Q: The target is a tRNA/rRNA methyltransferase SpoU type domain-containing protein from Alphaproteobacteria, with this sequence: MQGYFGVGLEKSSKPMNAGNLFRTAHAFGASFLFTVSAVYSVNKAKSDTSAAPRNIPWYDFSSAGDLKLPGGCVLVGVEFVEDALELPVFRHPSNAAYILGPEIGSLSPEILQRCRHVVKIPSSFCLNVATTGAIVLYDRIRTLGNYGERPVSTTGESLPPLEHIQGVPPISRKPKK

The starting design is a 79-residue minibinder: QNPYEDFQEALELIQEFFAGLLSDDPEKVLEEFKKLQKSKLFSKADKKLMLRIGKKNLGRTSEVFEDVFEGLEEEIEDQ

A model of the two together, with the target as the first chain:
């Protein structure tokens, strides 16, 4: 029972960290990438040759209120807060969007309120955001099983995520800002 | 086995693999991948994915080690 997933970063202030996370997400077969309230220019992040794979849709939301997800997509926050569920016992939704916070600070209250689930990694030391993302995504793949066909082809062309997602409207960009 | 013991073991392997990636150290990435490849915690598909992650995150360095990556892909397929 596989679904799709996206990976997002709220309040990103370091283009290299965003690039590392998004390359990792691409390698794990993410269907889309997104940012919320990014502090730096998205164009600078895109000019970094590794900031975003050119074959995966990337959505930029100016604020938490502008965040739009496909119907049926469950927002999962990754944040070290006391009431978060520990990752080893978390049951990943089939259709998920994982959102990570900045390395300095945390996910905004507005984003946390929108998260259906908040998970934490039980670790005794700080983890880089890309490492955090890798651990969460590995756990998803291990617990949901099978890699099947992924949206990323070996020829370098990503498959359009909305065409592989059940009943999700084919809107790959925000229609209005 | 309970999920915490398996998770902790997998976490250590993943952390070391990613430590190599974050330091842009292809020798460490390949060394840690060999450990992942031998572990019963990772399926054939898991190993393929981790190798793909290594290639993508090393970028230009992965081009220099292309023959090594091809050999590892063949070893995984032969499992």
């Amino acid at each position: 029972m596989q679904g799709y997933f996206g990976v997002g970063l709220e309040k990103s202030s370091k283009p290299m960290n965003a690039g590392n996370l998004f390359r990792t997400a691409h390698a794990f077969g993410a269907s889309f990438l997104f940012t919320v309230s990014a502090v730096y220019s998205v164009n600078k992040a895109k000019s970094d040759t590794s900031a975003a794979p050119r074959n995966i849709p990337w959505y930029d939301f100016s604020s938490a209120g502008d965040l739009k997800l496909p119907g049926g997509c469950v927002l999962v926050g990754v944040e070290f807060v006391e009431d978060a569920l520990e990752l080893p016992v978390f049951r990943h939704p089939s259709n998920a969007a994982y959102i990570l916070g900045p390395e300095i600070g945390s996910l905004s209250p507005e984003i946390l309120q929108r998260c259906r689930h908040v998970v934490k990694i039980p670790s005794s030391f700080c983890l880089n955001v890309a490492t955090t993302g890798a651990i969460v995504l590995y756990d998803r793949i291990r617990t949901l099983g099978n890699y099947g066909e992924r949206p990323v082809s070996t020829t370098g062309e990503s498959l359009p995520p909305l065409e592989h997602i059940q009943g999700v409207p084919p809107i790959s960009r925000k229609p209005k800002k | 086995q309970n999920p915490y013991e398996d998770f902790q073991e997998a976490l250590e392997l993943i952390q070391e693999f990613f430590a190599g990636l974050l330091s842009d150290d292809p020798e460490k990435v390949l060394e840690e991948f060999k450990k992942l490849q031998k572990s019963k915690l990772f399926s054939k598909a898991d190993k393929k994915l981790m190798l793909r992650i290594g290639k993508k995150n090393l970028g230009r360095t992965s081009e220099v080690f292309e023959d090594v990556f091809e050999g590892l892909e063949e070893e995984i397929e032969d499992q």

What does the site look like?

A: The target's helices supply a polar patch at N20, R23 and T24, and a largely hydrophobic surface including A27, F28, A134, I135, Y138 and I141, with the charged R142 alongside. A target loop from I121 to L127 adds serines and more nonpolar side chains. Every structure and binding effect here is computed, not measured. Each variant is compared with the reference, meaning the best design so far.

Q: What does K56R do, in the binder's third helix?

A: The starting design has no reliable placement on the target, so K56 has no contacts to assign. The mutation is predicted to be harmful. Arginine keeps the positive charge, and there is no dependable structure to explain the loss.

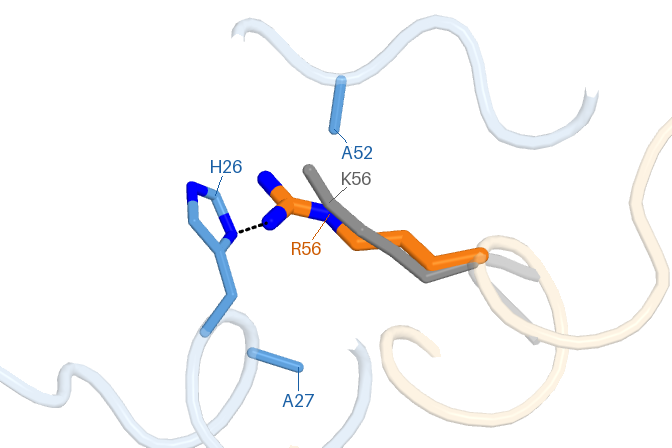
K56R, with the old binder laid onto the new pose, showing the old side chain in gray, the new in orange and target residues H26, A27 and A52 in blue. Dashes in these pictures mark polar contacts in a single prediction; only those that persist from model to model count as bonds in the text.

Q: And L22A, in the first helix?

A: The partners of L22 are likewise unknown. Predicted affinity is lower with alanine, and the placement stays uncertain. Losing nonpolar surface is one possible cause.

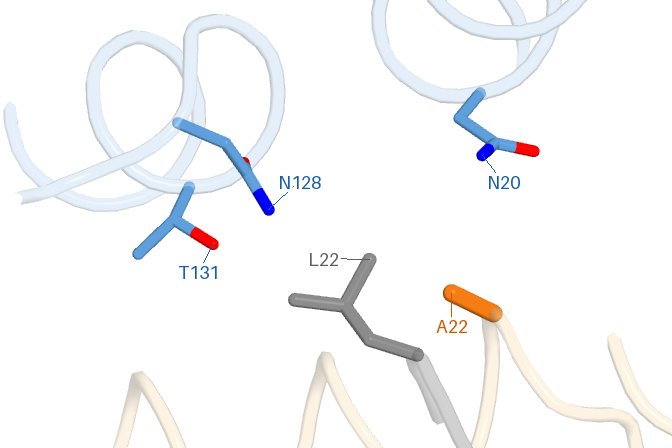
L22A with target residues N20, N128 and T131.

Q: What about reversing a charge with K56D?

A: Again the lysine has no defined partner, and replacing it is predicted to be deleterious. No clear binding mode emerges. Since arginine and aspartate both fall short, net charge alone seems an unlikely explanation.

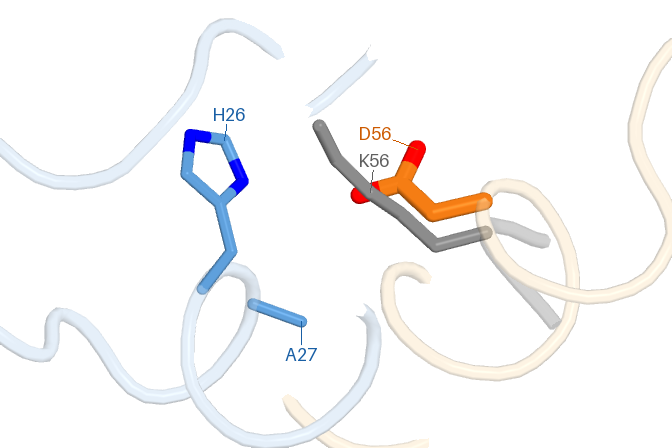
K56D beside the target's H26 and A27.

Q: How does L11F/Q15K fare?

A: Both residues lie in the first helix, without assignable contacts. The pair is predicted to be harmful, so the starting design remains the reference. The complex is still unresolved, and the effects of added bulk and added charge cannot be separated.

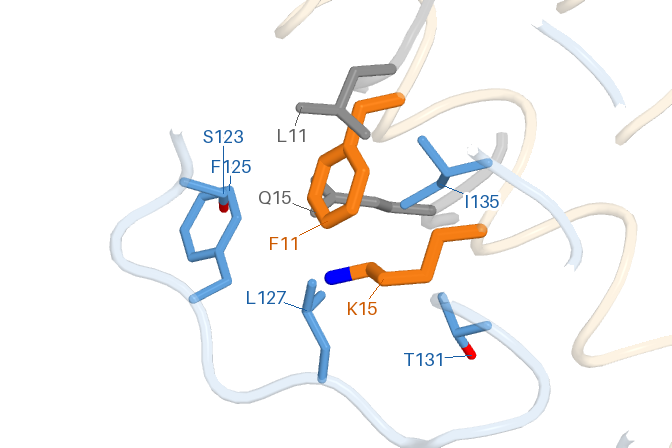
L11F/Q15K with target residues S123, F125, L127, T131 and I135.

Q: What happens with I14L, in the same helix?

A: I14 has no established contacts either. This mutation is predicted to be beneficial, and the variant becomes the reference. The binder now takes a well-defined position, with L14 against the target's I135 and Y138. Leucine branches one carbon farther from the backbone than isoleucine, which may suit both the helix and this hydrophobic surface.

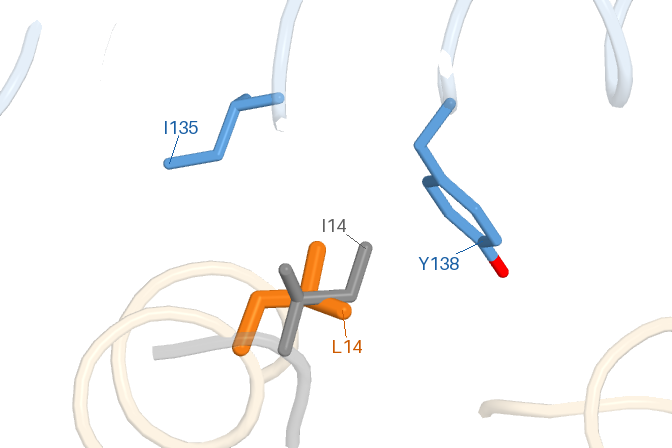
I14L next to the target's I135 and Y138.

Q: On that background, what does Q15I do?

A: Q15, in the first helix, rests against the target loop's F125 and L127. The swap is predicted to be neutral and is not kept. Isoleucine touches the same residues, but the binder shifts. Its L22 gains contact with target T131, while its Q8 loses a hydrogen bond to target S124, and its L11 and L49 part from target S123 and I141, respectively. The gains and losses may cancel.

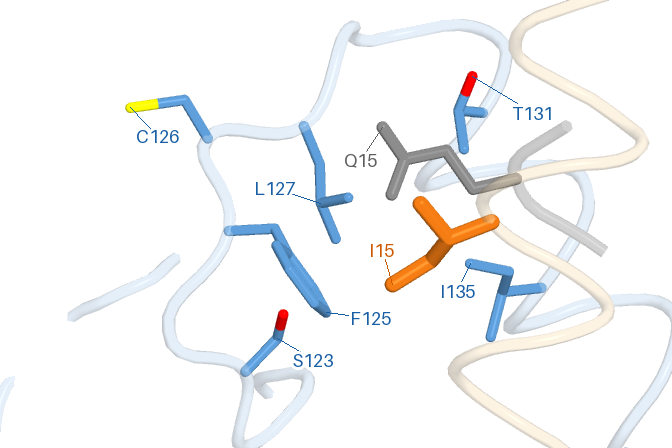
Q15I among target residues including F125, L127 and T131.

Q: And Q15W?

A: Replacing that same glutamine beside the target's F125 and L127 gives lower predicted affinity. The binder no longer settles in one place. The position tolerates isoleucine, so the likely trouble is the size of tryptophan rather than its hydrophobicity.

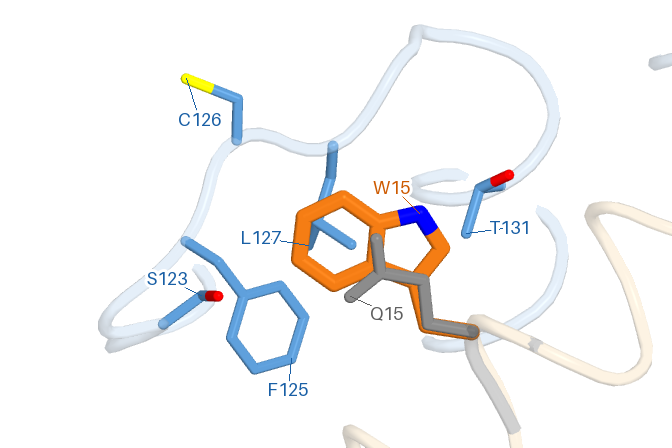
Q15W laid onto the earlier design's pose, with target residues including F125, C126 and L127.

Q: What about D46F, in the third helix?

A: D46 forms a salt bridge with the target's R142, and both touches and hydrogen-bonds to its Y138. Phenylalanine is predicted to be deleterious. The binding mode becomes uncertain, plausibly because a nonpolar ring can supply neither polar interaction.

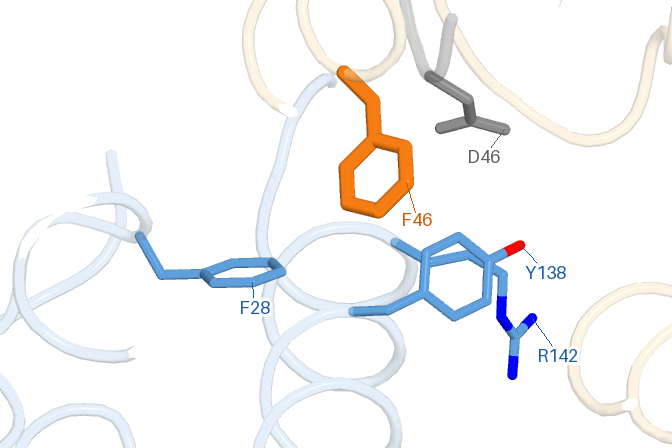
D46F with the target's F28, Y138 and R142.

Q: How does L14T/F18H turn out?

A: In the first helix, L14 meets the target's I135 and Y138, and F18 its F28 and A134. Predicted affinity is far lower, and the variant has no dependable placement. Making both residues more polar probably undermines a shared hydrophobic patch, though neither mutation can be blamed individually.

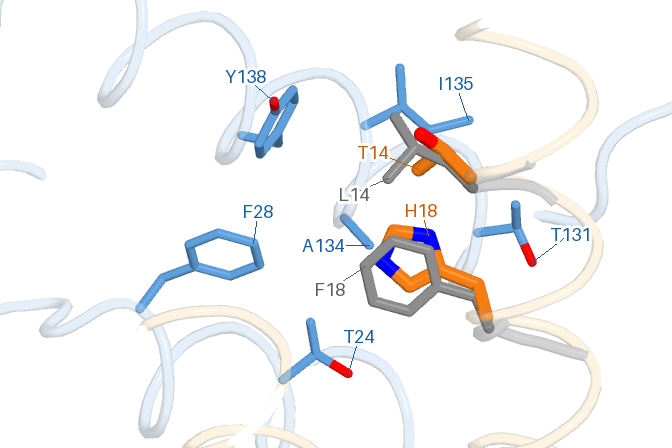
L14T/F18H laid onto the earlier design's pose, with target residues including F28, A134, I135 and Y138.

Q: And F18Q/L49V?

A: F18 sits against the target's F28 and A134, while L49, in the third helix, lies on its Y138 and I141. This pair is predicted to be very harmful. No well-defined complex remains. Removing a ring and shortening a leucine may strip nonpolar contact from both helices, but each mutation's share is unknown.

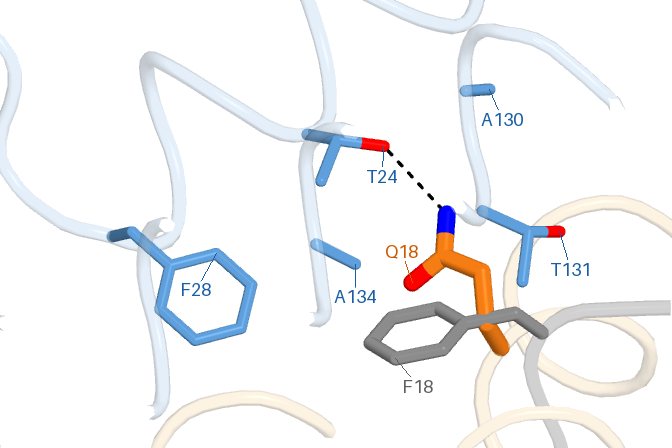
F18Q with target residues T24, F28, A130, T131 and A134.

Q: What does L49R do?

A: It replaces the leucine touching the target's Y138 and I141, and is predicted to be deleterious. The binder's position becomes unclear. A positive charge probably sits poorly on that hydrophobic surface, especially near the target's R142.

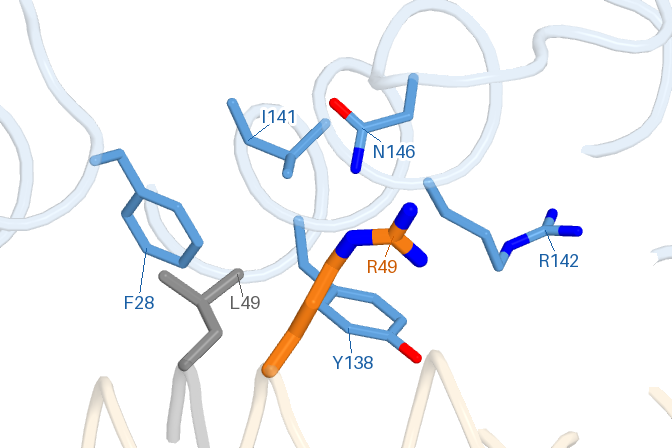
L49R among target residues including Y138, I141 and R142.

Q: And its neighbor, M50V?

A: M50 also leans on the target's Y138. With valine, predicted affinity is lower and the docking is uncertain. This short, branched side chain may fail to reach the ring, and it is generally less at home in a helix.

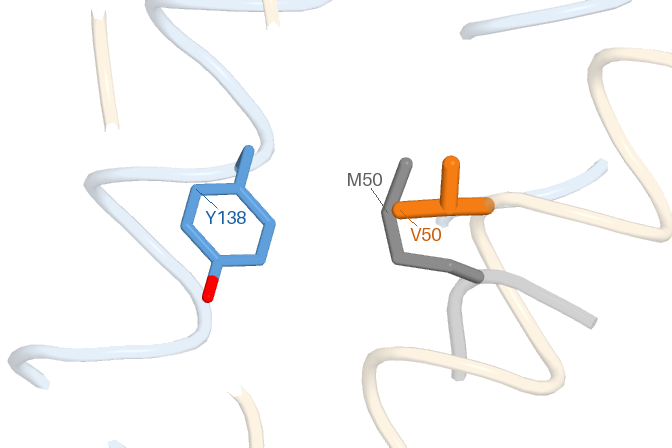
M50V beside the target's Y138.

Q: What comes of L14F/L41A?

A: L14 contacts the target's I135 and Y138, whereas L41, in a binder loop, has no consistent partner on the target. The combination is predicted to be harmful, leaving the I14L design as the reference. No trustworthy pose is found. Phenylalanine may crowd the interface, or alanine may loosen the binder's own fold.

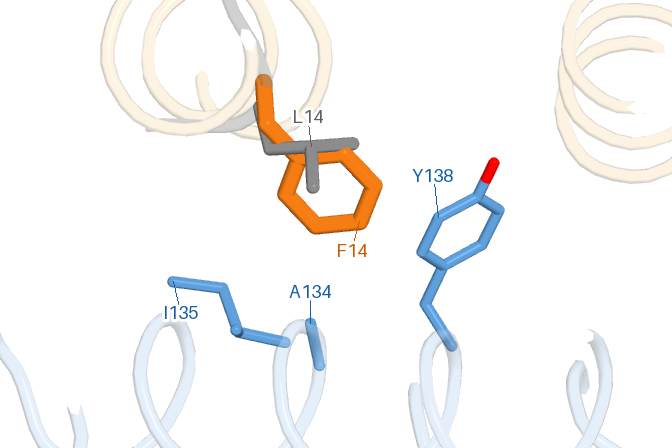
L14F with target residues A134, I135 and Y138.

Q: How about L22H?

A: In the reference, L22 touches the target's N20 and A130. Predicted affinity is far higher with histidine, and this variant is the new reference. H22 keeps both contacts and adds a hydrogen bond to the target's T24. That threonine also gains contact with the binder's F18 and a hydrogen bond from its N57. Histidine seems to suit this polar patch by combining bulk with hydrogen bonding, neither of which an alanine side chain offers.

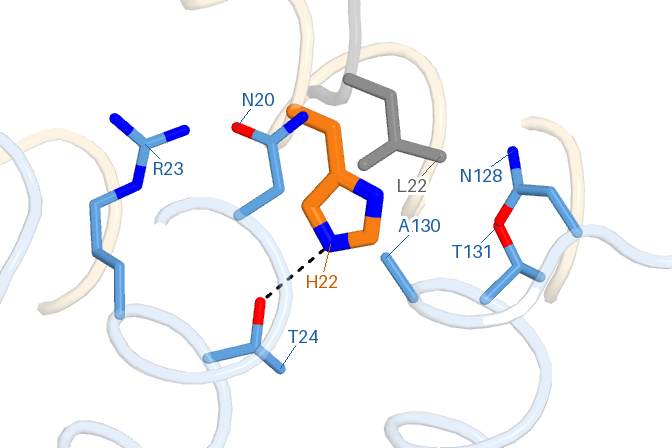
L22H among target residues including N20, T24 and A130.

Q: With I14L/L22H in place, what does L49F do?

A: L49 now nestles against the target's F28, Y138 and I141. The mutation is predicted to be deleterious. Phenylalanine reaches the same residues, but the binder moves: its D46 loses the salt bridge to target R142, and its F18 and N57 lose their links to target T24. The larger ring probably pushes the interface out of alignment.

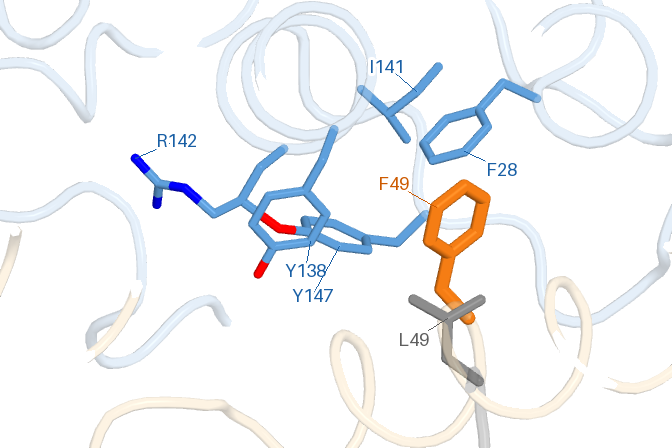
L49F with target residues including F28, Y138, I141 and R142.

Q: What about F42Y, in the loop before the third helix?

A: F42 lies against the target's Y138. Adding the hydroxyl is predicted to be harmful. Y42 only grazes that target ring, perhaps because its polar tip needs water or a partner and turns the side chain away.

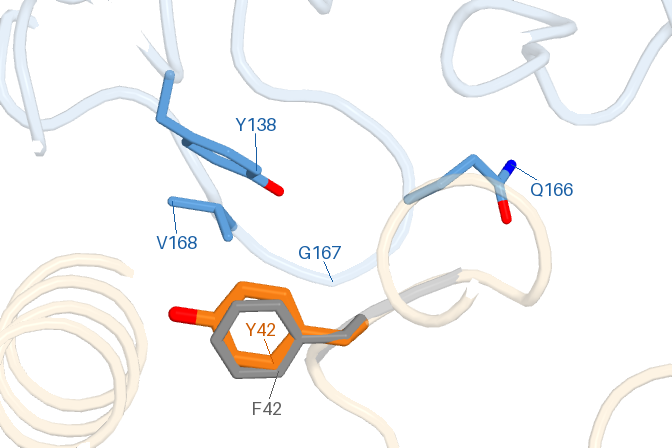
F42Y, with the old binder laid onto the new pose, near target residues Y138, Q166, G167 and V168.

Q: And F42L?

A: The same contact with target Y138 is at stake, and predicted affinity is again lower, so F42 stays. Leucine scarcely reaches the tyrosine. The binder's Y4 gains contact with the target's E86 and P88, including a hydrogen bond to E86, but its Q8 loses contact with target S123 and its hydrogen bonds to target S124. Both substitutions suggest that a plain phenyl ring fits best here.

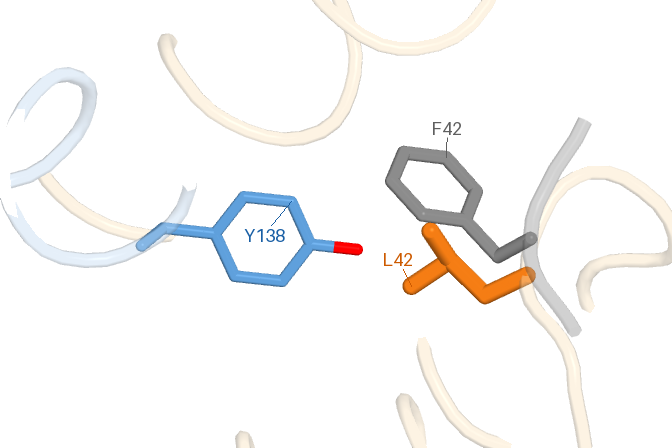
F42L next to the target's Y138.

Q: What does E12Q/N57E do?

A: E12, in the first helix, touches the target's F125, and N57, in the third, hydrogen-bonds to its T24. The pair is predicted to be helpful and is carried forward. Q12 still meets target F125. E57 keeps the hydrogen bond, lies along the target's R23, T24 and A27, and forms a salt bridge with R23. That charge pairing is a plausible reason, although neither mutation is assessed alone.

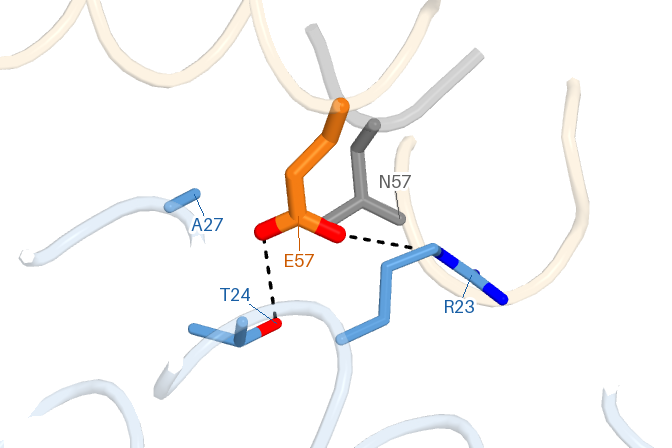
N57E with the target's R23, T24 and A27.

Q: Which design is best overall?

A: The one carrying E12Q/I14L/L22H/N57E, which has a confidently modelled interface and far higher predicted affinity than the start. Its sequence is: QNPYEDFQEALQLLQEFFAGLHSDDPEKVLEEFKKLQKSKLFSKADKKLMLRIGKKELGRTSEVFEDVFEGLEEEIEDQ

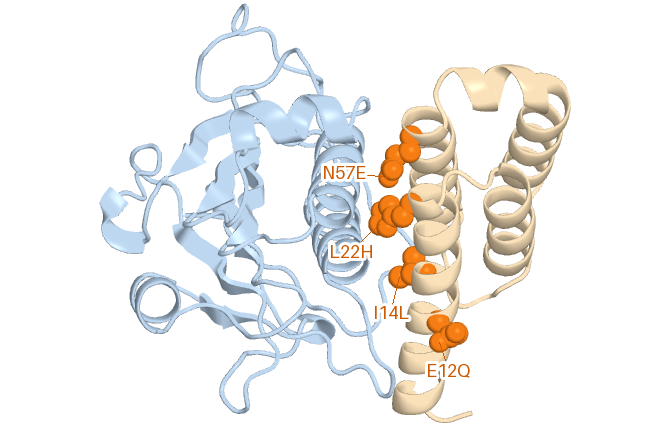
The whole final complex, with the target in pale blue, the binder in pale orange and side chains that differ from the start as orange spheres.

Q: So what does this target want from a binder?

A: The predictions favor a closely fitted hydrophobic center. The binder's L14 and F18 cover the target's F28, A134, I135 and Y138, while its F42, L49 and M50 gather around that same tyrosine. Shape appears to matter, with leucine preferred at 14 and 49, phenylalanine at 42 and methionine over valine at 50. Along the target loop, the binder's F7 and L11 provide nonpolar contact, Q8 makes hydrogen bonds, and position 15 accepts glutamine or isoleucine.

Around that center, they favor matched polar partners: histidine at binder position 22 for the target's T24, aspartate at 46 for its R142, and probably glutamate at 57 for its R23. Lysine is preferred at 56, where it hydrogen-bonds to the backbone of target A27 in the final model.

They disfavor tryptophan at binder position 15, alanine at 22, a nonpolar ring at 46, and arginine or phenylalanine at 49. Polar residues at 14 and 18 also look worth avoiding, since the largest predicted losses come from paired mutations that put them there.